# A Helical Minibinder on a GyrI-like Domain: Rings, Methionines and Scattered Charge

The target is a GyrI-like domain-containing protein, and its binding site poses a mixed chemical problem. Prolines, methionines and aromatic rings form a nonpolar surface, while charged residues of both signs lie among and around them. A binder must cover the first without leaving the second poorly matched.

Target sequence: MKKNIKKKLFVGRPFPDAMMDEQKSFTEVNQQMENDEVFQKFLADNNLENKRTVMVVFGPENFMYWYGVLVDDIEVPTGLMKFELPKAEVAEIEQENQNLVFFNLPLNGTMPEFIHKIVSEGIEVYQNIGDSETPYVTWDLDMDTKKLTQDLYLKVSE

Starting binder, a 64-residue minibinder: MSEAEKIAKKYIPEKKLERLAKKLEEKGYRISDLYLLVKQMKEEDAIEQTKEFLAGLGVDFDKD

Predicted complex (target, then binder):
């Protein structure tokens, strides 16, 4: 379903696509972040322990995998990175009863499945998402409610 | 030259980019990973976040 969302800040760390394992998953990257003391302290200090976000930023020949959280506007400590996401129209899918295991699934399965659902709703998607001016996908998990919100950025909105 | 490459060259001298590309390839990465990161950053954050990204990959921005 298309909707407009406000500007957001992603806080976390980026990992090149070369860091996928043989199963095309980021399981080891995710575990590294769950053991990352700087990241975990940031979550605790800001009452974000129940939130996790995966973001994929597509390029023309590669993609960057980000593990972190989405926030509004807070101070980002030394040792973490930030990415500003614009106010935008997105195509959104909500899933129930999800947990962190979803982020360990092979991305070459979960990403095409997500895009297929969006296309089946009649929403136009770039053949190569990296050609978009907003080549972002965010998978935002609330671990308390177990709701996973999957957004494909379609265009900047004003 | 790609738009991302043009943006990177605004902050990073070409000779340094060549050395960084070599170091990234030694670690199993590509210079296009850096270009993808830089393309989406604000100019004011670009150098600091580039250094942080490279450090996470075991590449020191300031060392040859």
């Amino acid at each position: 379903m298309k909707k407009n969302i406000k500007k957001k800040l992603f806080v976390g760390r980026p990992f090149p696509d070369a860091m996928m394992d043989e199963q095309k998953s980021f399981t080891e990257v995710n575990q590294q972040m769950e053991n990352d003391e700087v990241f975990q302290k940031f979550l605790a200090d800001n009452n974000l322990e129940n939130k996790r976000t995966v973001m994929v930023v597509f390029g023309p020949e590669n993609f960057m995998y980000w593990y972190g959280v989405l926030v509004d506007d807070i101070e980002v400590p030394t040792g973490l990175m930030k990415f500003e996401l614009p106010k935008a129209e997105v195509a959104e899918i909500e899933q129930e009863n999800q947990n962190l295991v979803f982020f360990n699934l092979p991305l070459n399965g979960t990403m095409p499945e997500f895009i297929h659902k969006i296309v089946s709703e009649g929403i136009e998607v770039y053949q190569n998402i990296g050609d978009s001016e907003t080549p972002y996908v965010t998978w935002d998990l609330d671990m308390d409610t177990k709701k996973l919100t999957q957004d494909l950025y379609l265009k900047v909105s004003e | 030259m790609s738009e991302a490459e043009k943006i990177a060259k605004k902050y990073i001298p070409e000779k340094k980019l060549e050395r960084l590309a070599k170091k990234l390839e030694e670690k199993g990465y590509r210079i296009s990973d850096l270009y993808l990161l830089v393309k989406q950053m604000k100019e004011e954050d670009a150098i600091e976040q580039t250094k942080e990204f490279l450090a996470g990959l075991g590449v020191d921005f300031d060392k040859d």

In the starting model, binder Leu36, Leu37 and Phe53 lay on helices over the nonpolar surface, and Tyr29 reached target Pro16, Ala18 and Met19 from a loop. Ser32 and Asp33 hydrogen-bonded near target Glu61 and Asn62. Lys42 and Glu52 formed salt bridges with target Glu84 and Arg13.

All structures and all changes in binding described here were computed, and none was checked by measurement. Each variant is compared with the template, the best design up to that point.

## Leu37Phe/Gln49Asn

This double mutation outperformed the template in silico and became the new template. Leu37, on helix 3, had touched target Trp66 and Met81; Phe37 kept both and added Pro14. Asn49, on helix 4, lost Gln49's side-chain hydrogen bond to the backbone of target Lys82 and most of its contact with Met81. The larger aromatic surface at 37 probably outweighed that loss, though the two mutations were not separated.

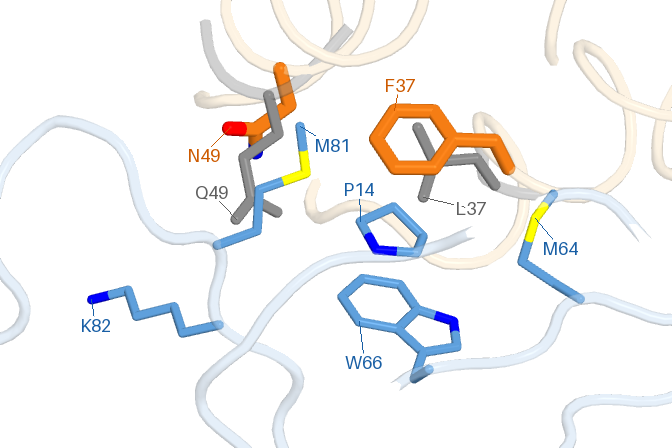
Leu37Phe/Gln49Asn near target Pro14, Trp66, Met81 and Lys82, with the old side chains gray, the new ones orange and the target's residues blue. The close-ups each come from a single predicted structure, whose polar contacts are dashed; a bond that most other predictions lack is treated as absent in the text.

## Tyr29Phe/Leu36Met/Gln40Phe/Phe53Leu

The four mutations together were predicted to bind much more weakly, so the template stood. Phe29 kept Tyr29's three neighbors, and Phe40 gained target Pro135 and Tyr136. Met36, however, lost Phe58, and Leu53 kept only Pro14, losing Pro16 and Met64. Ser32, itself unchanged, lost its hydrogen bonds to Glu61 and Asn62. Leucine's smaller, nonaromatic side chain at 53 may have contributed.

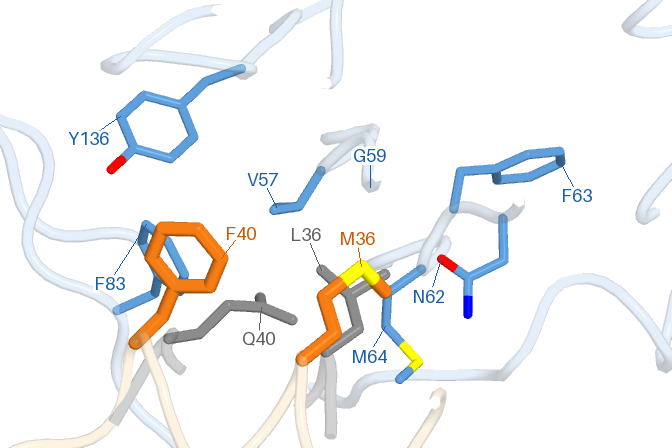
Leu36Met/Gln40Phe beside target Val57, Phe63, Met64, Phe83 and Tyr136.

## Ser32Thr/Lys42His/Phe53Ala/Leu57Met

The predicted effect was strongly negative, and the template was retained. No reliable complex was modelled, so the new contacts cannot be read. In the template, Ser32 hydrogen-bonded to target Glu61 and Asn62, Lys42 paired with Glu84, Phe53 covered Pro14, Pro16 and Met64, and Leu57 met Pro16. Alanine at 53 removes a whole ring, a plausible but unisolated cause.

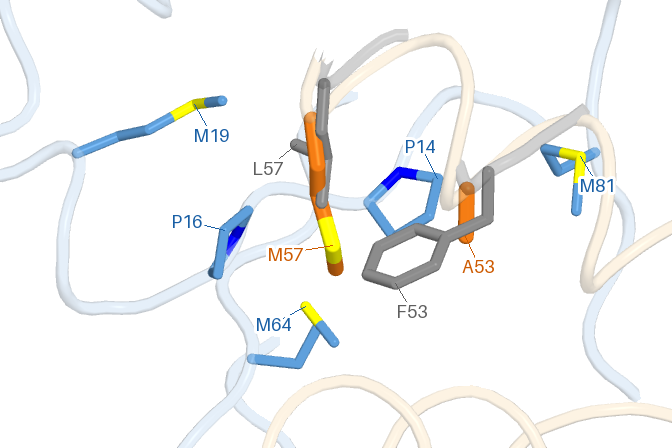
Phe53Ala/Leu57Met near target Pro14, Pro16, Met19, Met64 and Met81.

## Arg30Tyr/Glu52Ser

This pair underperformed the template by a wide margin in silico and was not carried forward. Arg30, in the loop before helix 3, had formed salt bridges with target Asp17 and Glu61; Glu52, on helix 4, had rested against Gly79 and Met81. Both replacements remove a charge, which may have hurt beside charged target residues, but the variant's pose was too uncertain to show how.

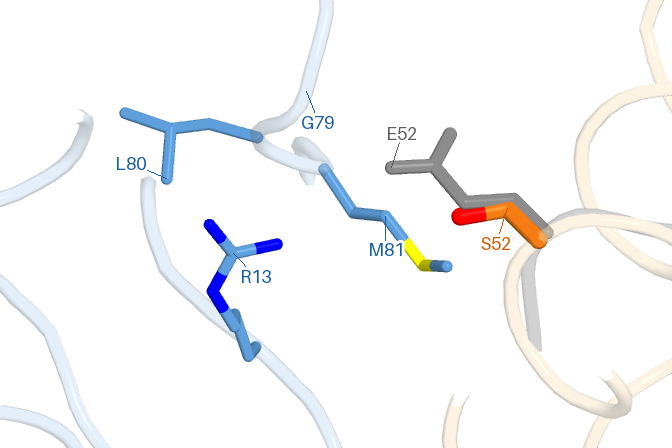
Glu52Ser near target Arg13, Gly79, Leu80 and Met81.

## Ala4Leu/Lys10Arg/Glu25Lys/Gln40Met

The four mutations were predicted to bind more tightly, and all were carried into the template. Leu4, on helix 1, reached target Pro60, which Ala4 had not. Position 40, on helix 3, kept Val57 and Phe83 and added Trp66. Arg10 and Lys25 made no steady contact, like the residues they replaced. Exchanging polar glutamine for nonpolar methionine suits those neighbors, though the gain cannot be assigned to it alone.

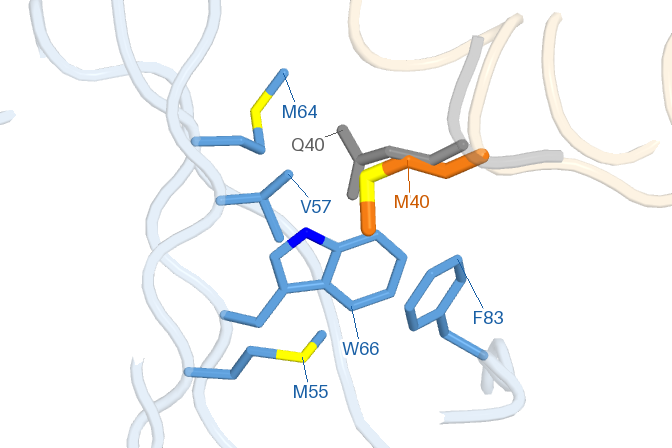
Gln40Met among target Met55, Val57, Met64, Trp66 and Phe83.

## Met41Ser/Leu57Met

This variant was predicted to bind far more weakly, leaving the template unchanged. Met41, in the loop after helix 3, had lain against target Trp66; Ser41 made no steady contact. On helix 4, Met57 kept Leu57's contact with Pro16. The visible loss was therefore at 41, where a small polar side chain replaced a long nonpolar one, but the pair was not separated.

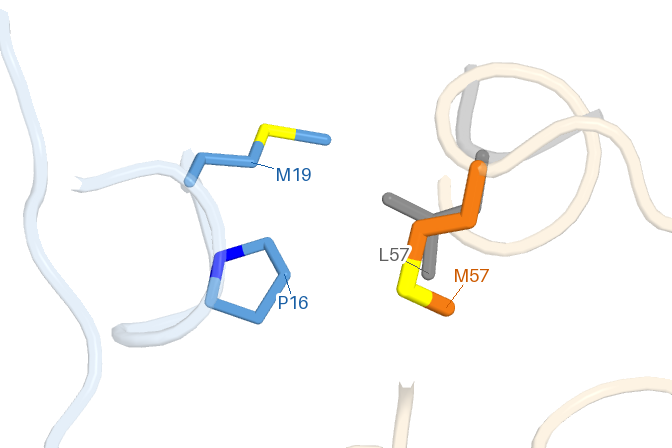
Leu57Met near target Pro16 and Met19.

## Tyr29Gly/Asp33Met

The predicted effect was again strongly negative, and neither mutation was kept. Tyr29 had covered target Pro16, Ala18 and Met19. Asp33 had touched Pro16 and hydrogen-bonded to Asn62, despite sitting near the like-charged Asp17. Glycine has no side chain to cover the first patch, and methionine cannot replace aspartate's hydrogen bond. With no trustworthy pose, the division of blame stays open.

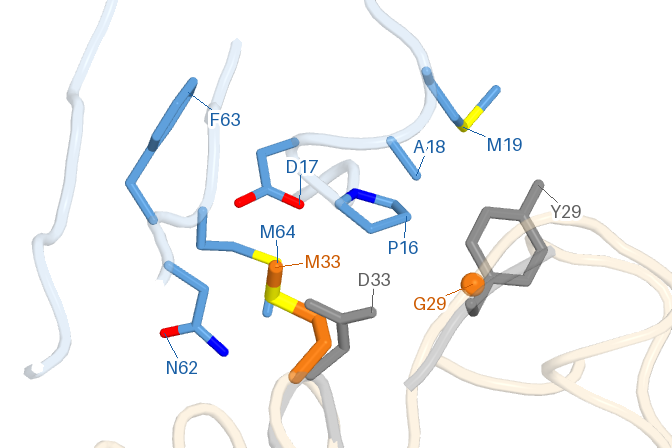
Tyr29Gly/Asp33Met near target Pro16, Asp17, Ala18, Met19 and Asn62.

## Met40Phe/Ala46Val

This pair outperformed the template in silico, and both mutations were adopted. Phe40 kept target Val57 and Phe83, gave up Trp66, and gained Pro135 and Tyr136. Residue 46, on helix 4, made no steady target contact before or after. An aromatic ring among other rings and a proline is a reasonable explanation, although Val46 could have helped in ways the contacts do not show.

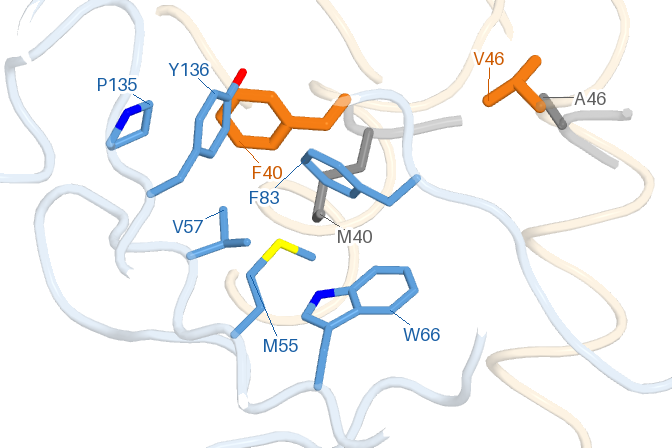
Met40Phe/Ala46Val near target Val57, Trp66, Phe83, Pro135 and Tyr136.

## Ser32Ala/Leu36Ala

The double alanine variant was predicted to bind much more weakly, so the template stayed. Ser32 had hydrogen-bonded to target Glu61 through its side chain and to Asn62 through its backbone. Leu36 had covered Phe58, Gly59, Asn62 and Phe63. Both alanines kept only slight contact with Asn62. The likely cost was a hydrogen bond at one position and nonpolar bulk at the other.

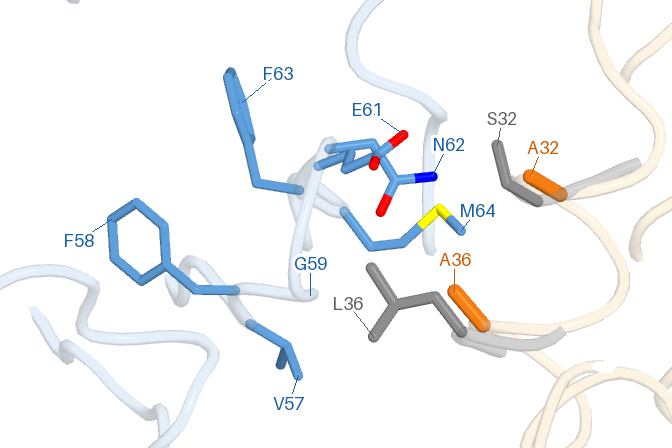
Ser32Ala/Leu36Ala near target Phe58, Gly59, Glu61, Asn62 and Phe63.

## Asp33Val/Lys42Asp

This variant was predicted to bind more weakly and was set aside. Val33 kept target Pro16 and gained Met64, but lost Asp33's hydrogen bond to Asn62; Ser32 formed one there instead. In the loop, Lys42 had paired with Glu84, whereas Asp42 placed a negative charge near that negative residue. Charge repulsion there is a likely contributor.

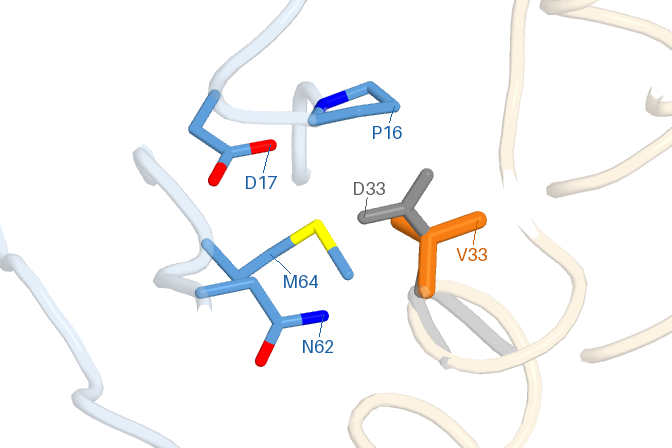
Asp33Val near target Pro16, Asp17, Asn62 and Met64.

## Tyr29Trp/Arg30Asn

These neighboring loop mutations underperformed badly in silico, and the template was kept. Trp29 still met target Ala18 and Met19 but lost Pro16. Asn30 made no steady contact, ending Arg30's salt bridge with Asp17, and Ser32 lost its contacts with Glu61. Losing a positive charge opposite an aspartate probably mattered, but the contribution of Trp29 is unresolved.

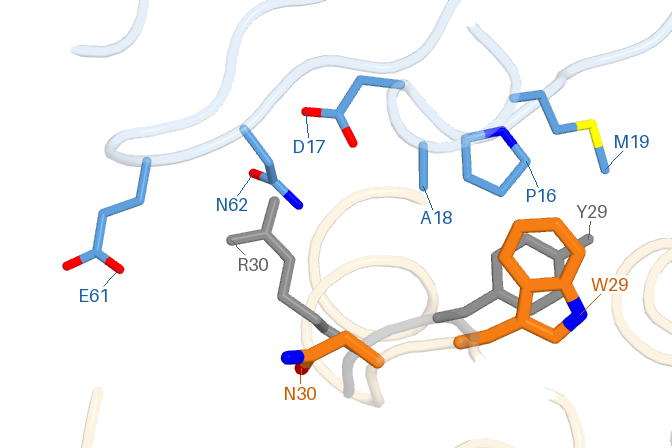
Tyr29Trp/Arg30Asn near target Pro16, Asp17, Ala18, Met19 and Glu61.

## Phe37Tyr/Phe53Leu

The pair was predicted to bind far more weakly and was not adopted. Tyr37 kept all of Phe37's partners: target Pro14, Trp66 and Met81. Leu53 retained only faint contact with Pro14 and Met81, having lost Pro16 and Met64, and Met41 came away from Trp66. The contacts point to the smaller side chain at 53, without excluding a cost from tyrosine's added hydroxyl.

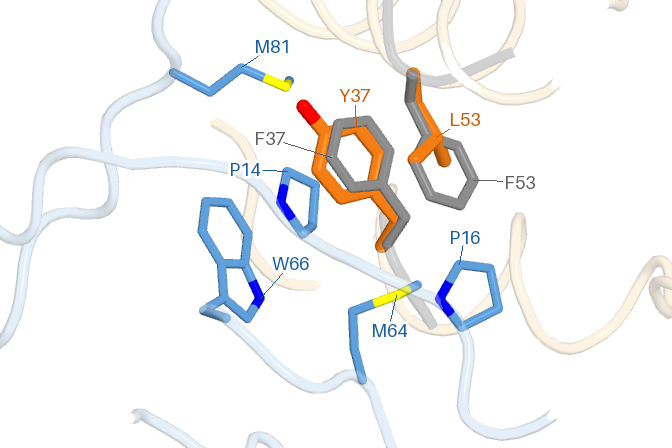
Phe37Tyr/Phe53Leu near target Pro14, Pro16, Met64, Trp66 and Met81.

## Gly28Tyr/Tyr29Leu

Moving the tyrosine one position along the loop had a negative predicted effect, and the template stood. Tyr28 made only the slight contact with target Ala18 that Gly28 had made. Leu29 kept Pro16 but lost Ala18 and Met19, although Leu57 picked up Met19. The smaller side chain at 29 probably covered less of this patch.

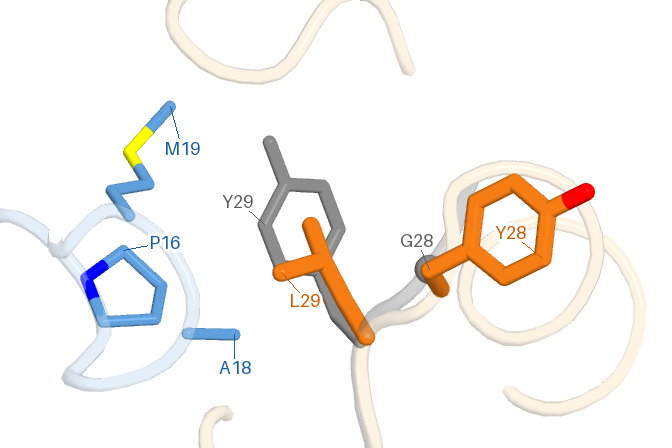
Gly28Tyr/Tyr29Leu near target Pro16, Ala18 and Met19.

## Leu36Val/Phe40Met

This variant was predicted to bind much more weakly and was dropped. Val36 exchanged Leu36's four partners, target Phe58, Gly59, Asn62 and Phe63, for Val57 alone. Met40 recovered Trp66 but gave up Pro135 and Tyr136. Since Met40 had served in an earlier template, the shorter side chain at 36 is the likelier main cause.

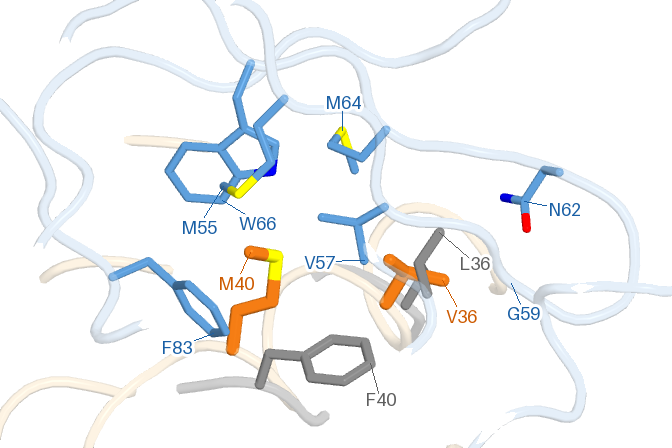
Leu36Val/Phe40Met near target Val57, Gly59, Asn62, Trp66 and Phe83.

## Phe40Met/Phe53Trp

The predicted effect was essentially neutral, so the template was retained. Met40 again traded target Pro135 and Tyr136 for Trp66. Trp53 kept Pro14, Pro16 and Met64 and added a side-chain hydrogen bond to the backbone of Pro14. Elsewhere, Phe37 lost Trp66 and Glu52 lost Gly79. Gains and losses may have offset one another.

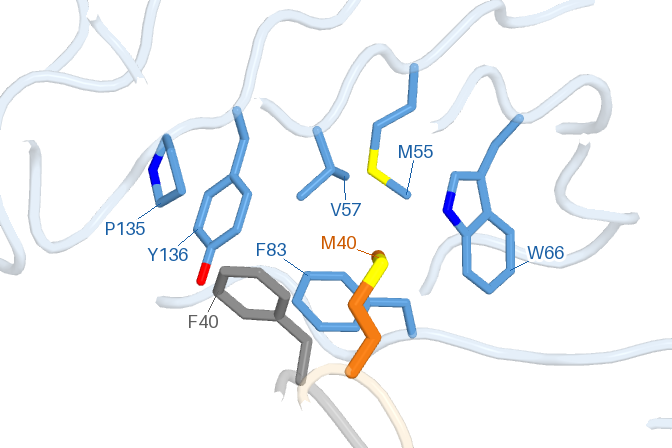
Phe40Met near target Val57, Trp66, Phe83, Pro135 and Tyr136.

## Phe40Val/Phe53Val

With valine at both positions, the variant was predicted to bind far more weakly, and the template remained. Phe40 had met target Val57, Phe83, Pro135 and Tyr136; Phe53 had met Pro14, Pro16 and Met64. Valine is much smaller and has no ring, so both patches probably lost cover, but the modelled pose was too unreliable to confirm it.

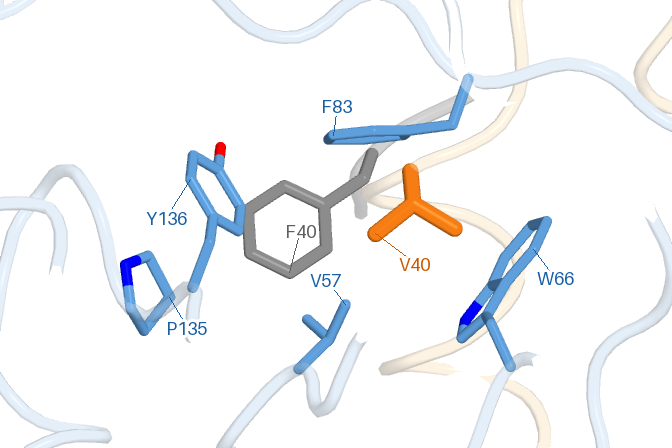
Phe40Val near target Val57, Trp66, Phe83, Pro135 and Tyr136.

## Phe40Tyr/Lys42Pro

This pair matched the template in silico and did not replace it. Tyr40 kept target Val57, Phe83 and Tyr136, losing only Pro135. Pro42 made no steady contact, so the salt bridge with Glu84 disappeared. Either that bridge contributed little here or another change compensated; the contacts do not decide.

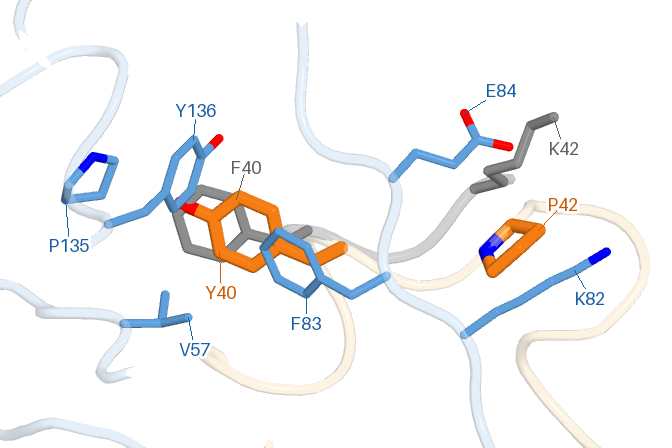
Phe40Tyr/Lys42Pro near target Val57, Phe83, Glu84, Pro135 and Tyr136.

## Leu4Phe/Tyr29Trp/Met41Arg/Leu57Ile

The four mutations together were predicted to bind much more weakly and were rejected. The binder shifted on the target: Trp29 moved to Pro14, Phe15, Pro16 and Met64, while Phe4 and Ile57 made no steady contact. Arg41 left Trp66 for a slight contact near the like-charged Lys82, and Ser32 lost its hydrogen bonds. With so much moving at once, no single cause can be named.

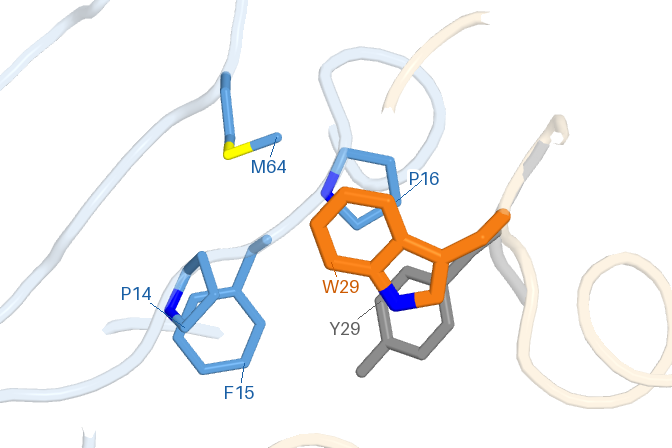
Tyr29Trp near target Pro14, Phe15, Pro16 and Met64, with the old binder laid onto the new pose.

## The Best Design

The template from Met40Phe/Ala46Val remained the best overall, and was predicted to bind far more tightly than the starting design. It carries Ala4Leu, Lys10Arg, Glu25Lys, Leu37Phe, Gln40Phe, Ala46Val and Gln49Asn.

Final binder sequence: MSELEKIAKRYIPEKKLERLAKKLKEKGYRISDLYLFVKFMKEEDVIENTKEFLAGLGVDFDKD

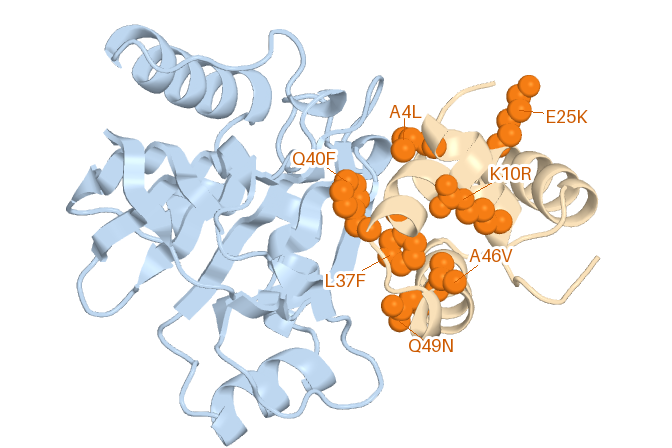
The whole final complex, with the target pale blue, the binder pale orange and the side chains that differ from the start as orange spheres.

## What This Target Wants from a Binder

The predictions favor broad nonpolar side chains on helices 3 and 4. Position 53 should carry an aromatic ring over target Pro14, Pro16 and Met64: leucine, alanine and valine all appeared in much weaker variants, while tryptophan appeared in a neutral one. Position 40 accepts phenylalanine, tyrosine or methionine against Val57 and Phe83, but valine is a risk. Phenylalanine suits 37, and leucine remains the best-supported choice at 36.

Around this core, the predictions favor keeping Tyr29 over Pro16, Ala18 and Met19, Met41 against Trp66, and Leu57 against Pro16. They also favor Ser32 and Asp33 for hydrogen bonding near Glu61 and Asn62, Arg30 opposite Asp17, and Glu52 near Arg13. At 42, a negative charge facing Glu84 is best avoided, though the lysine itself may be dispensable.

These lessons keep their doubt: every variant combined mutations, so no position was tested alone. The safest reading is to avoid shrinking the nonpolar core or discarding well-matched polar groups at its edge.